# Mutating a nanobody against an XRE family transcriptional regulator

A surface that mixes nonpolar side chains with exposed backbone poses two chemical problems at once: a binder must cover the hydrocarbon while supplying hydrogen-bond partners to the polar groups it shields from water. The site considered here, on an XRE family transcriptional regulator from Actinomycetota, is a largely helical surface of this kind. The binder is a nanobody (VHH) of 121 residues. All structures and binding effects are computed rather than measured.

Target sequence: MRVASPRTRRDLATLGAHLAAARKIQDLTQQELAERAGITRGTLVRLEAGEGGPRLEALLAVARVLGFSGALVDAADPLRTEFGRLHAGRADRKRVR

Starting nanobody: QVQLVESGGGLVQAGGSLRLSCAASGYIDSIAWMGWFRQAPGKEREGVAAMNLIAGSRLYADSVKGRFTISRDKGKNTVYLQMDSLKPEDTATYYCAAGRDSSSFLEFDQWGQGTQVTVSS

Residues are numbered sequentially along each chain, without an antibody scheme. All three of the nanobody's binding loops, the CDRs, meet the target at the start. In CDR1, A32 rests on target G67 and W33 on target Q26. In CDR2, N52 and S57 hydrogen-bond to target Q26, N52 also to the backbone of target V65, and the backbone of A55 to target R36, while I54 and L59 lie against target R64 and I25, respectively. In CDR3, the backbone of D101 pairs with that of target G70 and A71, and F105 covers target A22, I25 and Q26.

Each variant mutates the working design, the best nanobody so far, and is compared with it.

## A55G and S57Y

Set against the starting design, the A55G/S57Y variant is predicted to bind far more weakly. Before mutation, these CDR2 positions hydrogen-bond to target R36 and Q26; afterwards, the nanobody cannot be placed reliably. Glycine may loosen the loop, and tyrosine may be too large beside target Q26, but the two effects cannot be separated.

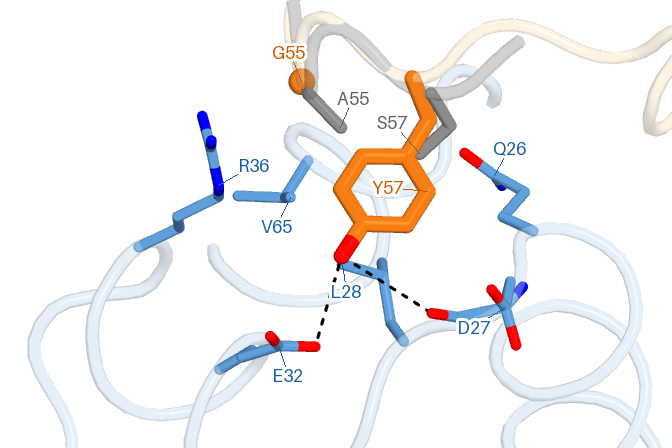
S57Y and A55G near target Q26, L28, R36 and V65, with old side chains in gray, new ones in orange and target residues in blue. Only one of the repeated predictions is pictured each time, with dashes for its possible hydrogen bonds; the text follows the consensus of the predictions, so the two can differ.

## D101P and E107A

In terms of predicted binding, D101P with E107A makes the nanobody inferior to the working design. D101 bonds through its backbone to target G70 and A71, whereas E107, also in CDR3, has no lasting contact. The variant's binding geometry is uncertain. Proline lacks an amide hydrogen and restricts the chain, so it could disturb the backbone pairing.

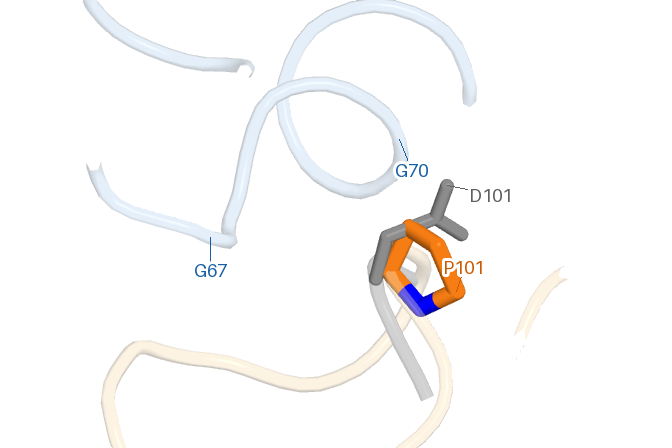
D101P beside target G67 and G70.

## A55D and F105H

With A55D and F105H, the nanobody is expected to hold the target far less firmly. No dependable arrangement replaces the one in which A55 bonds to target R36 and F105 covers target A22, I25 and Q26. Both mutations make a nonpolar side chain polar, which plausibly raises the cost of burying it.

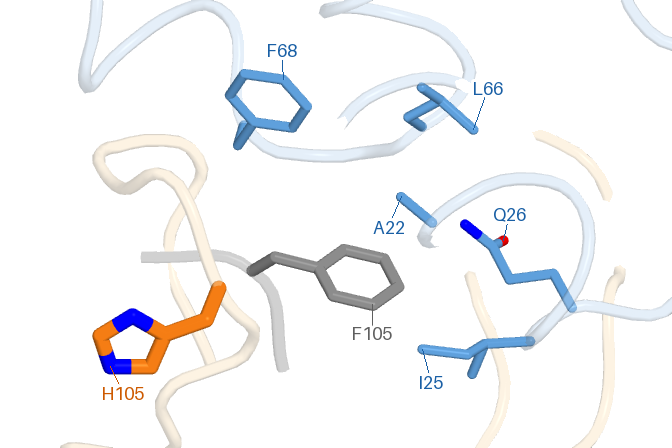
F105H, laid onto the earlier design's pose, among target A22, I25, Q26, L66 and F68.

## A32I, L59P and F105I

The computed effect of A32I, L59P and F105I on binding is strongly negative. The original residues, one in each CDR, touch target G67, I25 and the patch around A22, respectively, and the new contacts are unresolved. Added bulk at 32, a distorted backbone at 59 or the missing ring at 105 could each contribute. The starting sequence remains the working design.

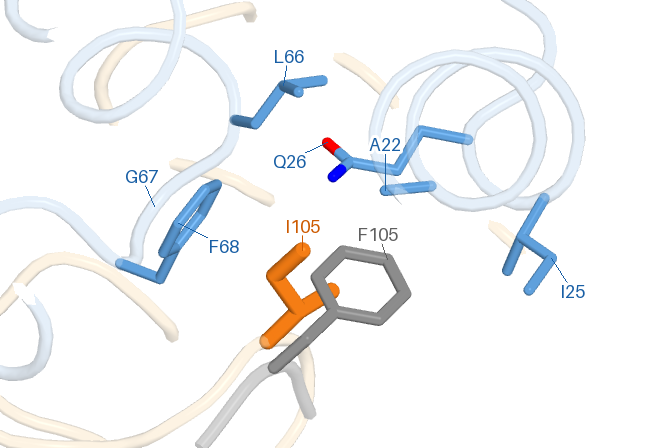
F105I with target A22, I25, Q26 and L66 through F68.

## S57T, R58T and S104G

Together, S57T, R58T and S104G stabilize the modelled complex. T57 keeps the hydrogen bond to target Q26 and, with its extra methyl group, also reaches target L28. Position 58 makes no persistent contact either way, while G104 now grazes target G67, F68 and A71. Elsewhere, binder W33 gains packing and a hydrogen bond to the backbone of target G67, and binder S102 meets target G70. Threonine seems suited to a polar partner with a nonpolar neighbour, although this variant does not isolate it. All three mutations are carried forward.

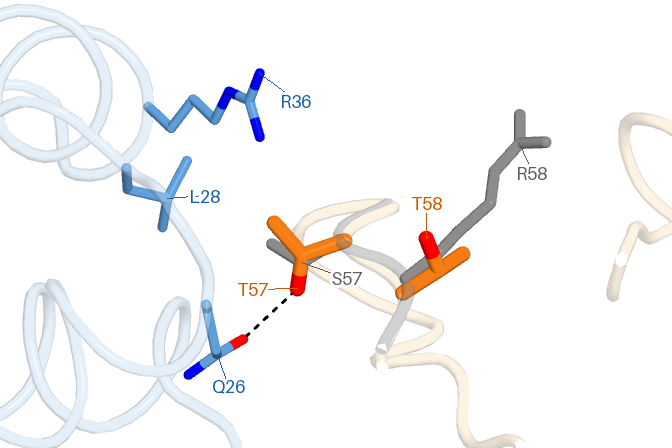
S57T and R58T with target Q26, L28 and R36.

## A32Q, G104V and F105M

Compared with the new working design, the A32Q/G104V/F105M variant shows inferior predicted binding. Q32 still rests on target G67, and V104 brushes only target A71. Where F105 spans target A22, I25, Q26 and F68, M105 retains just A22 and F68, and binder S102 loses its packing against target G70. A flexible thioether may cover this patch less well than a flat ring.

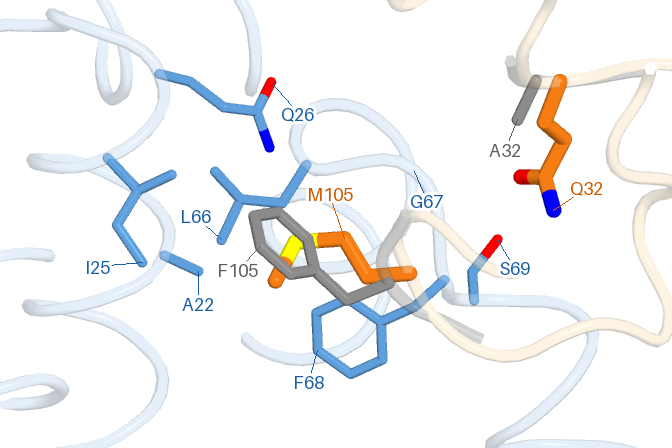
F105M and A32Q with target A22, I25, Q26, G67 and F68.

## G99Q

G99Q is predicted to make the nanobody a better binder than the working design. Glycine at this CDR3 position has no stable contact, whereas glutamine hydrogen-bonds to the backbone of target G67. Binder W33 leaves that residue and bonds to the backbone of target L66 instead, and binder S102 eases away from target G70. The gain probably comes from satisfying the backbone of two adjacent target residues. Q99 joins the working design.

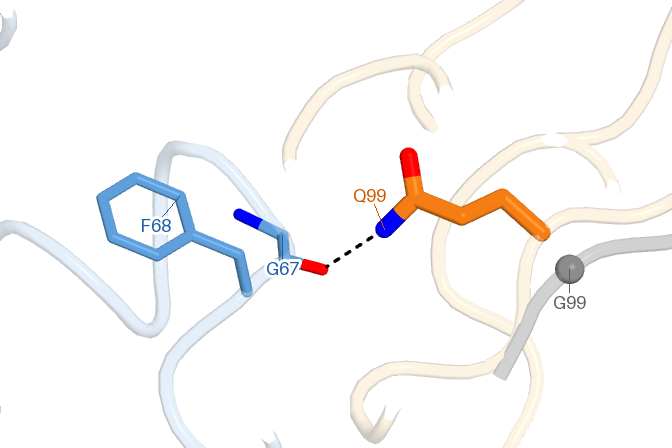
G99Q beside target G67 and F68.

## T58R, Q99L and F105K

With T58R, Q99L and F105K, the modelled nanobody holds the target far less firmly, and its position is poorly defined. Leucine cannot reproduce the side-chain bond from Q99 to target G67, and lysine brings a charge to where F105 meets target A22, Q26 and F68. Either seems a likelier cause than the reversion at 58, which has no regular target partner.

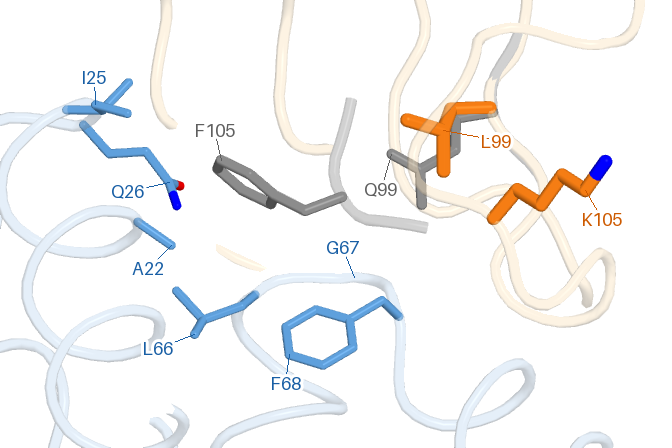
F105K and Q99L, laid onto the earlier design's pose, near target A22, Q26, G67 and F68.

## A32S, A55S and T57S

The predicted effect of A32S, A55S and T57S is strongly negative. S32 adds a hydrogen bond to the backbone of target G67, and S55 adds one to target Q26. S57 bonds to the backbone of target Q26 but no longer reaches target L28. Binder F105 gains contact with target I25, while binder I54 loses target V65. New hydrogen bonds need not repay lost packing, perhaps because each hydroxyl must first give up water.

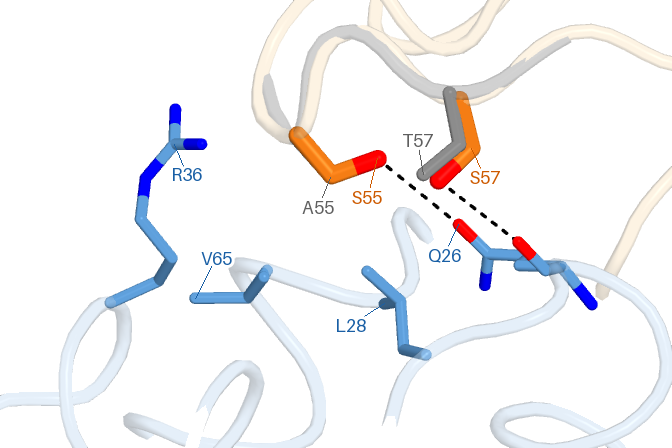
A55S and T57S with target Q26, L28, R36 and V65.

## L59F and S102K

L59F with S102K greatly destabilizes the computed complex. F59 keeps the leucine's contact with target I25 and adds target Q26. In CDR3, K102 lies against target G70 and D74, which serine only skims. These fuller contacts do not explain the loss.

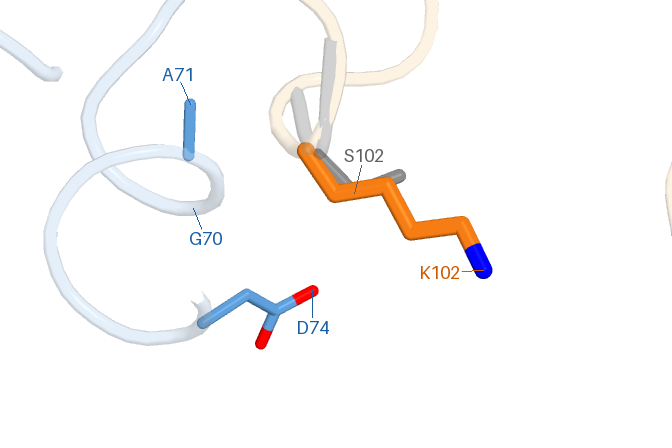
S102K beside target G70, A71 and D74.

## N52L and I54Y

Against the working design, the N52L/I54Y variant is far inferior in predicted binding. N52 bridges target Q26 and the backbone of target V65, while I54 rests on target R64 and V65. The variant yields no trustworthy structure, but a leucine side chain cannot form that bridge, and tyrosine may fit poorly against the helix.

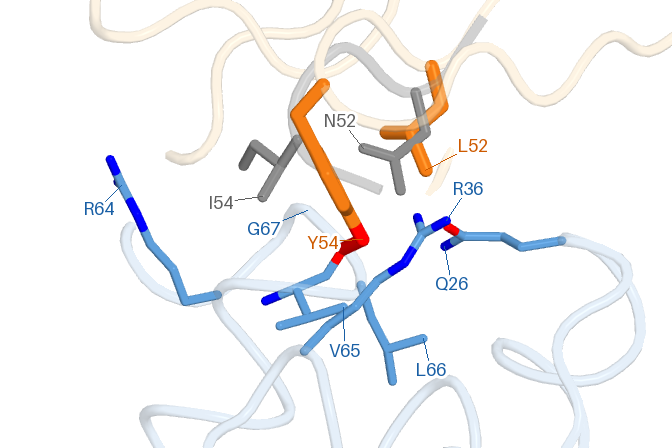
I54Y and N52L with target Q26, R36 and R64 through G67.

## A32L, I54M and D101N

A32L, I54M and D101N are expected to make the nanobody a much poorer binder. L32 extends from target G67 to F68, M54 keeps target R64 but loses V65, and N101 preserves the backbone pairing. Binder W33 regains contact with target G67, and binder N52 adds a bond to the backbone of target L66. The lost packing at 54 may matter, but the contacts give no clear account of so large a decline.

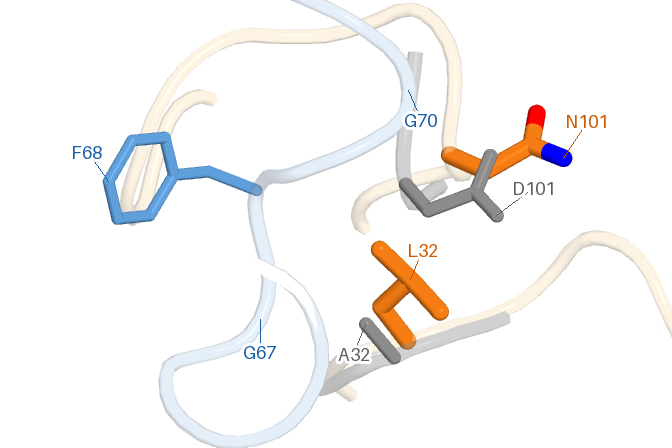
D101N and A32L near target G67, F68 and G70.

## T57S

With T57S alone, the nanobody is predicted to hold the target less firmly. Serine retains the hydrogen bond and packing with target Q26 but loses target L28. This reversion isolates the threonine methyl group and suggests that its nonpolar contact is useful. T57 stays.

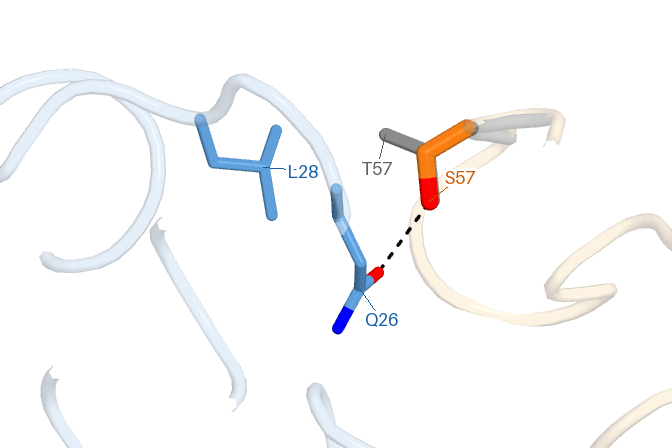
T57S beside target Q26 and L28.

## L59F

On its own, L59F has a strongly negative effect on computed binding. Leucine sits against target I25, and with phenylalanine there the complex is not reliably defined. The ring may suit this spot less well than a smaller, branched chain, which could also account for the result with L59F/S102K.

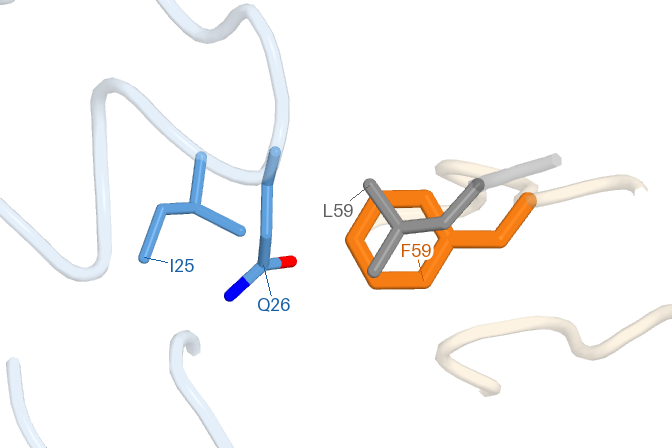
L59F beside target I25 and Q26.

## S103D

S103D markedly destabilizes the predicted complex. Serine at this CDR3 position lightly touches target G67, F68 and A71; aspartate brushes only the latter two, and binder I54 loses target V65. A carboxylate may be costly beside these uncharged residues, though the small contact changes leave the cause uncertain.

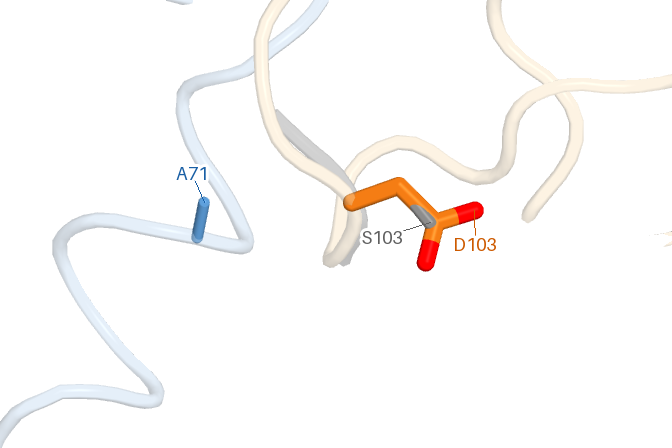
S103D beside target A71.

## T57I and F105Q

Set against the working design, the T57I/F105Q variant is computed to bind far worse, and no credible binding mode emerges. Isoleucine lacks the hydroxyl that T57 offers target Q26, while glutamine removes the ring lying on target A22, Q26 and F68. Either loss could be responsible.

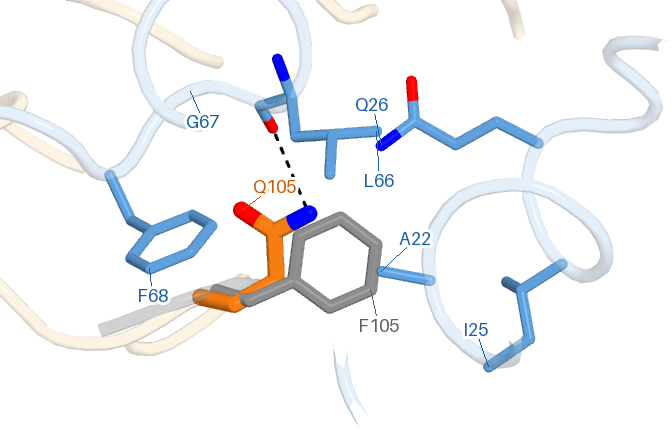
F105Q among target A22, I25, Q26, L66 and F68.

## N52D, L59S and D101E

In predicted binding, N52D, L59S and D101E leave the nanobody far inferior to the working design. The new contacts cannot be assigned. Aspartate lacks the amide donor that N52 can offer the backbone of target V65, serine has little hydrocarbon for target I25, and glutamate lengthens the acidic side chain near target G70. Any of these might contribute.

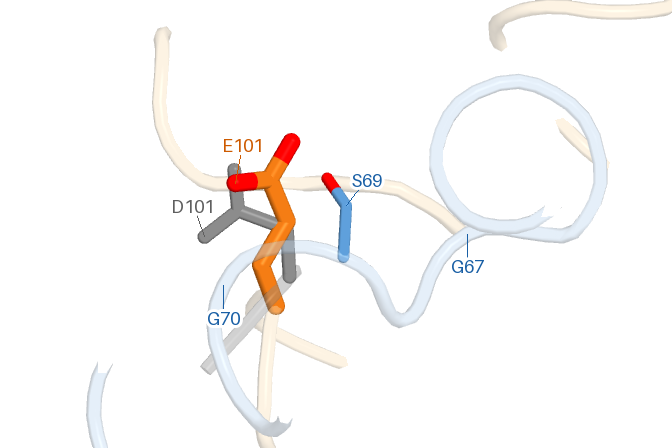
D101E, laid onto the earlier design's pose, near target G67, S69 and G70.

## A55L and R100D

With A55L and R100D, the nanobody is predicted to hold the target more firmly. L55 preserves the backbone hydrogen bond to target R36 and adds packing against target R36 and V65. Binder I54 trades its contact with target R64 for a backbone bond to target R36. Position 100 only grazes target G67 before and after. Leucine plausibly helps by covering the valine and the arginine's hydrocarbon stem, although the charge reversal in CDR3 may also contribute. Both mutations are carried forward.

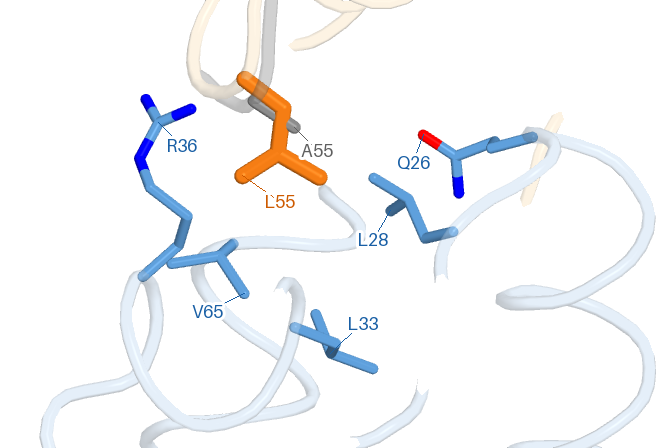
A55L among target Q26, L28, L33, R36 and V65.

## L55M, D100E and D101S

The modelled effect of L55M, D100E and D101S on binding is negative. M55 touches target L28 as well as R36 and V65, but loses the backbone bond to target R36. E100 still skims target G67, and S101 keeps the pairing with target G70 and A71. The lost bond is a possible cause, though no mutation is isolated.

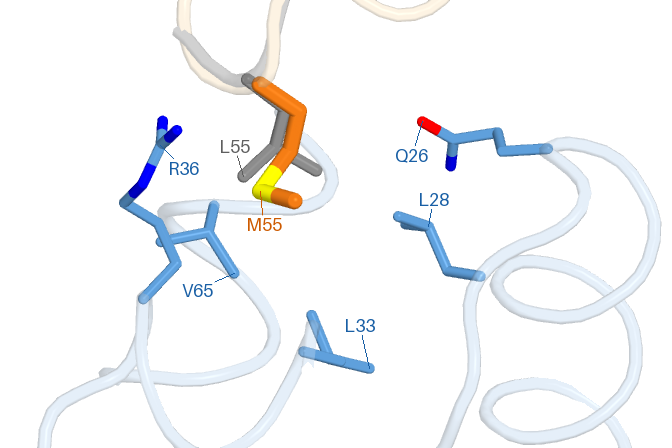
L55M among target Q26, L28, L33, R36 and V65.

## The final design and what the target favors

The best design carries S57T, R58T, S104G, G99Q, A55L and R100D. It is predicted to bind far better than the starting nanobody, and its interface is modelled with confidence.

Final sequence: QVQLVESGGGLVQAGGSLRLSCAASGYIDSIAWMGWFRQAPGKEREGVAAMNLILGTTLYADSVKGRFTISRDKGKNTVYLQMDSLKPEDTATYYCAAQDDSSGFLEFDQWGQGTQVTVSS

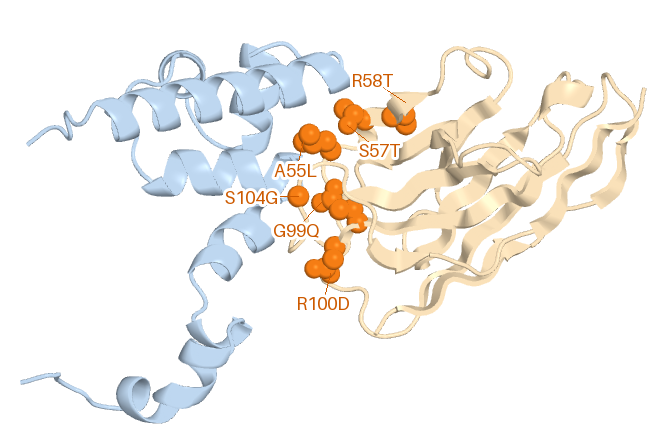
The whole final complex, with the target in pale blue, the binder in pale orange and side chains that differ from the start as orange spheres.

The predictions favor a polar centre with closely fitted nonpolar surroundings. Target Q26 takes hydrogen bonds from an amide at binder 52 and a hydroxyl at 57, preferably on threonine, which also reaches target L28. Binder N52, W33 and Q99 satisfy the backbone of target V65, L66 and G67, respectively. Around them, branched aliphatic residues at binder 54, 55 and 59 cover target V65, R36 and I25, and the ring of F105 lies on target A22, L66 and F68. Binder A32 rests on target G67, and D101 pairs through its backbone with target G70 and A71.

Single mutations give the clearest guidance, favoring glutamine over glycine at 99 and arguing against serine at 57, phenylalanine at 59 and aspartate at 103. Combined mutations suggest, less directly, that A32, N52, I54, D101 and especially F105 are best left in place. Extra contacts alone do not ensure better predicted binding: the favored designs keep the hydrogen bonds to target Q26, R36 and the exposed backbone while covering the hydrocarbon beside them.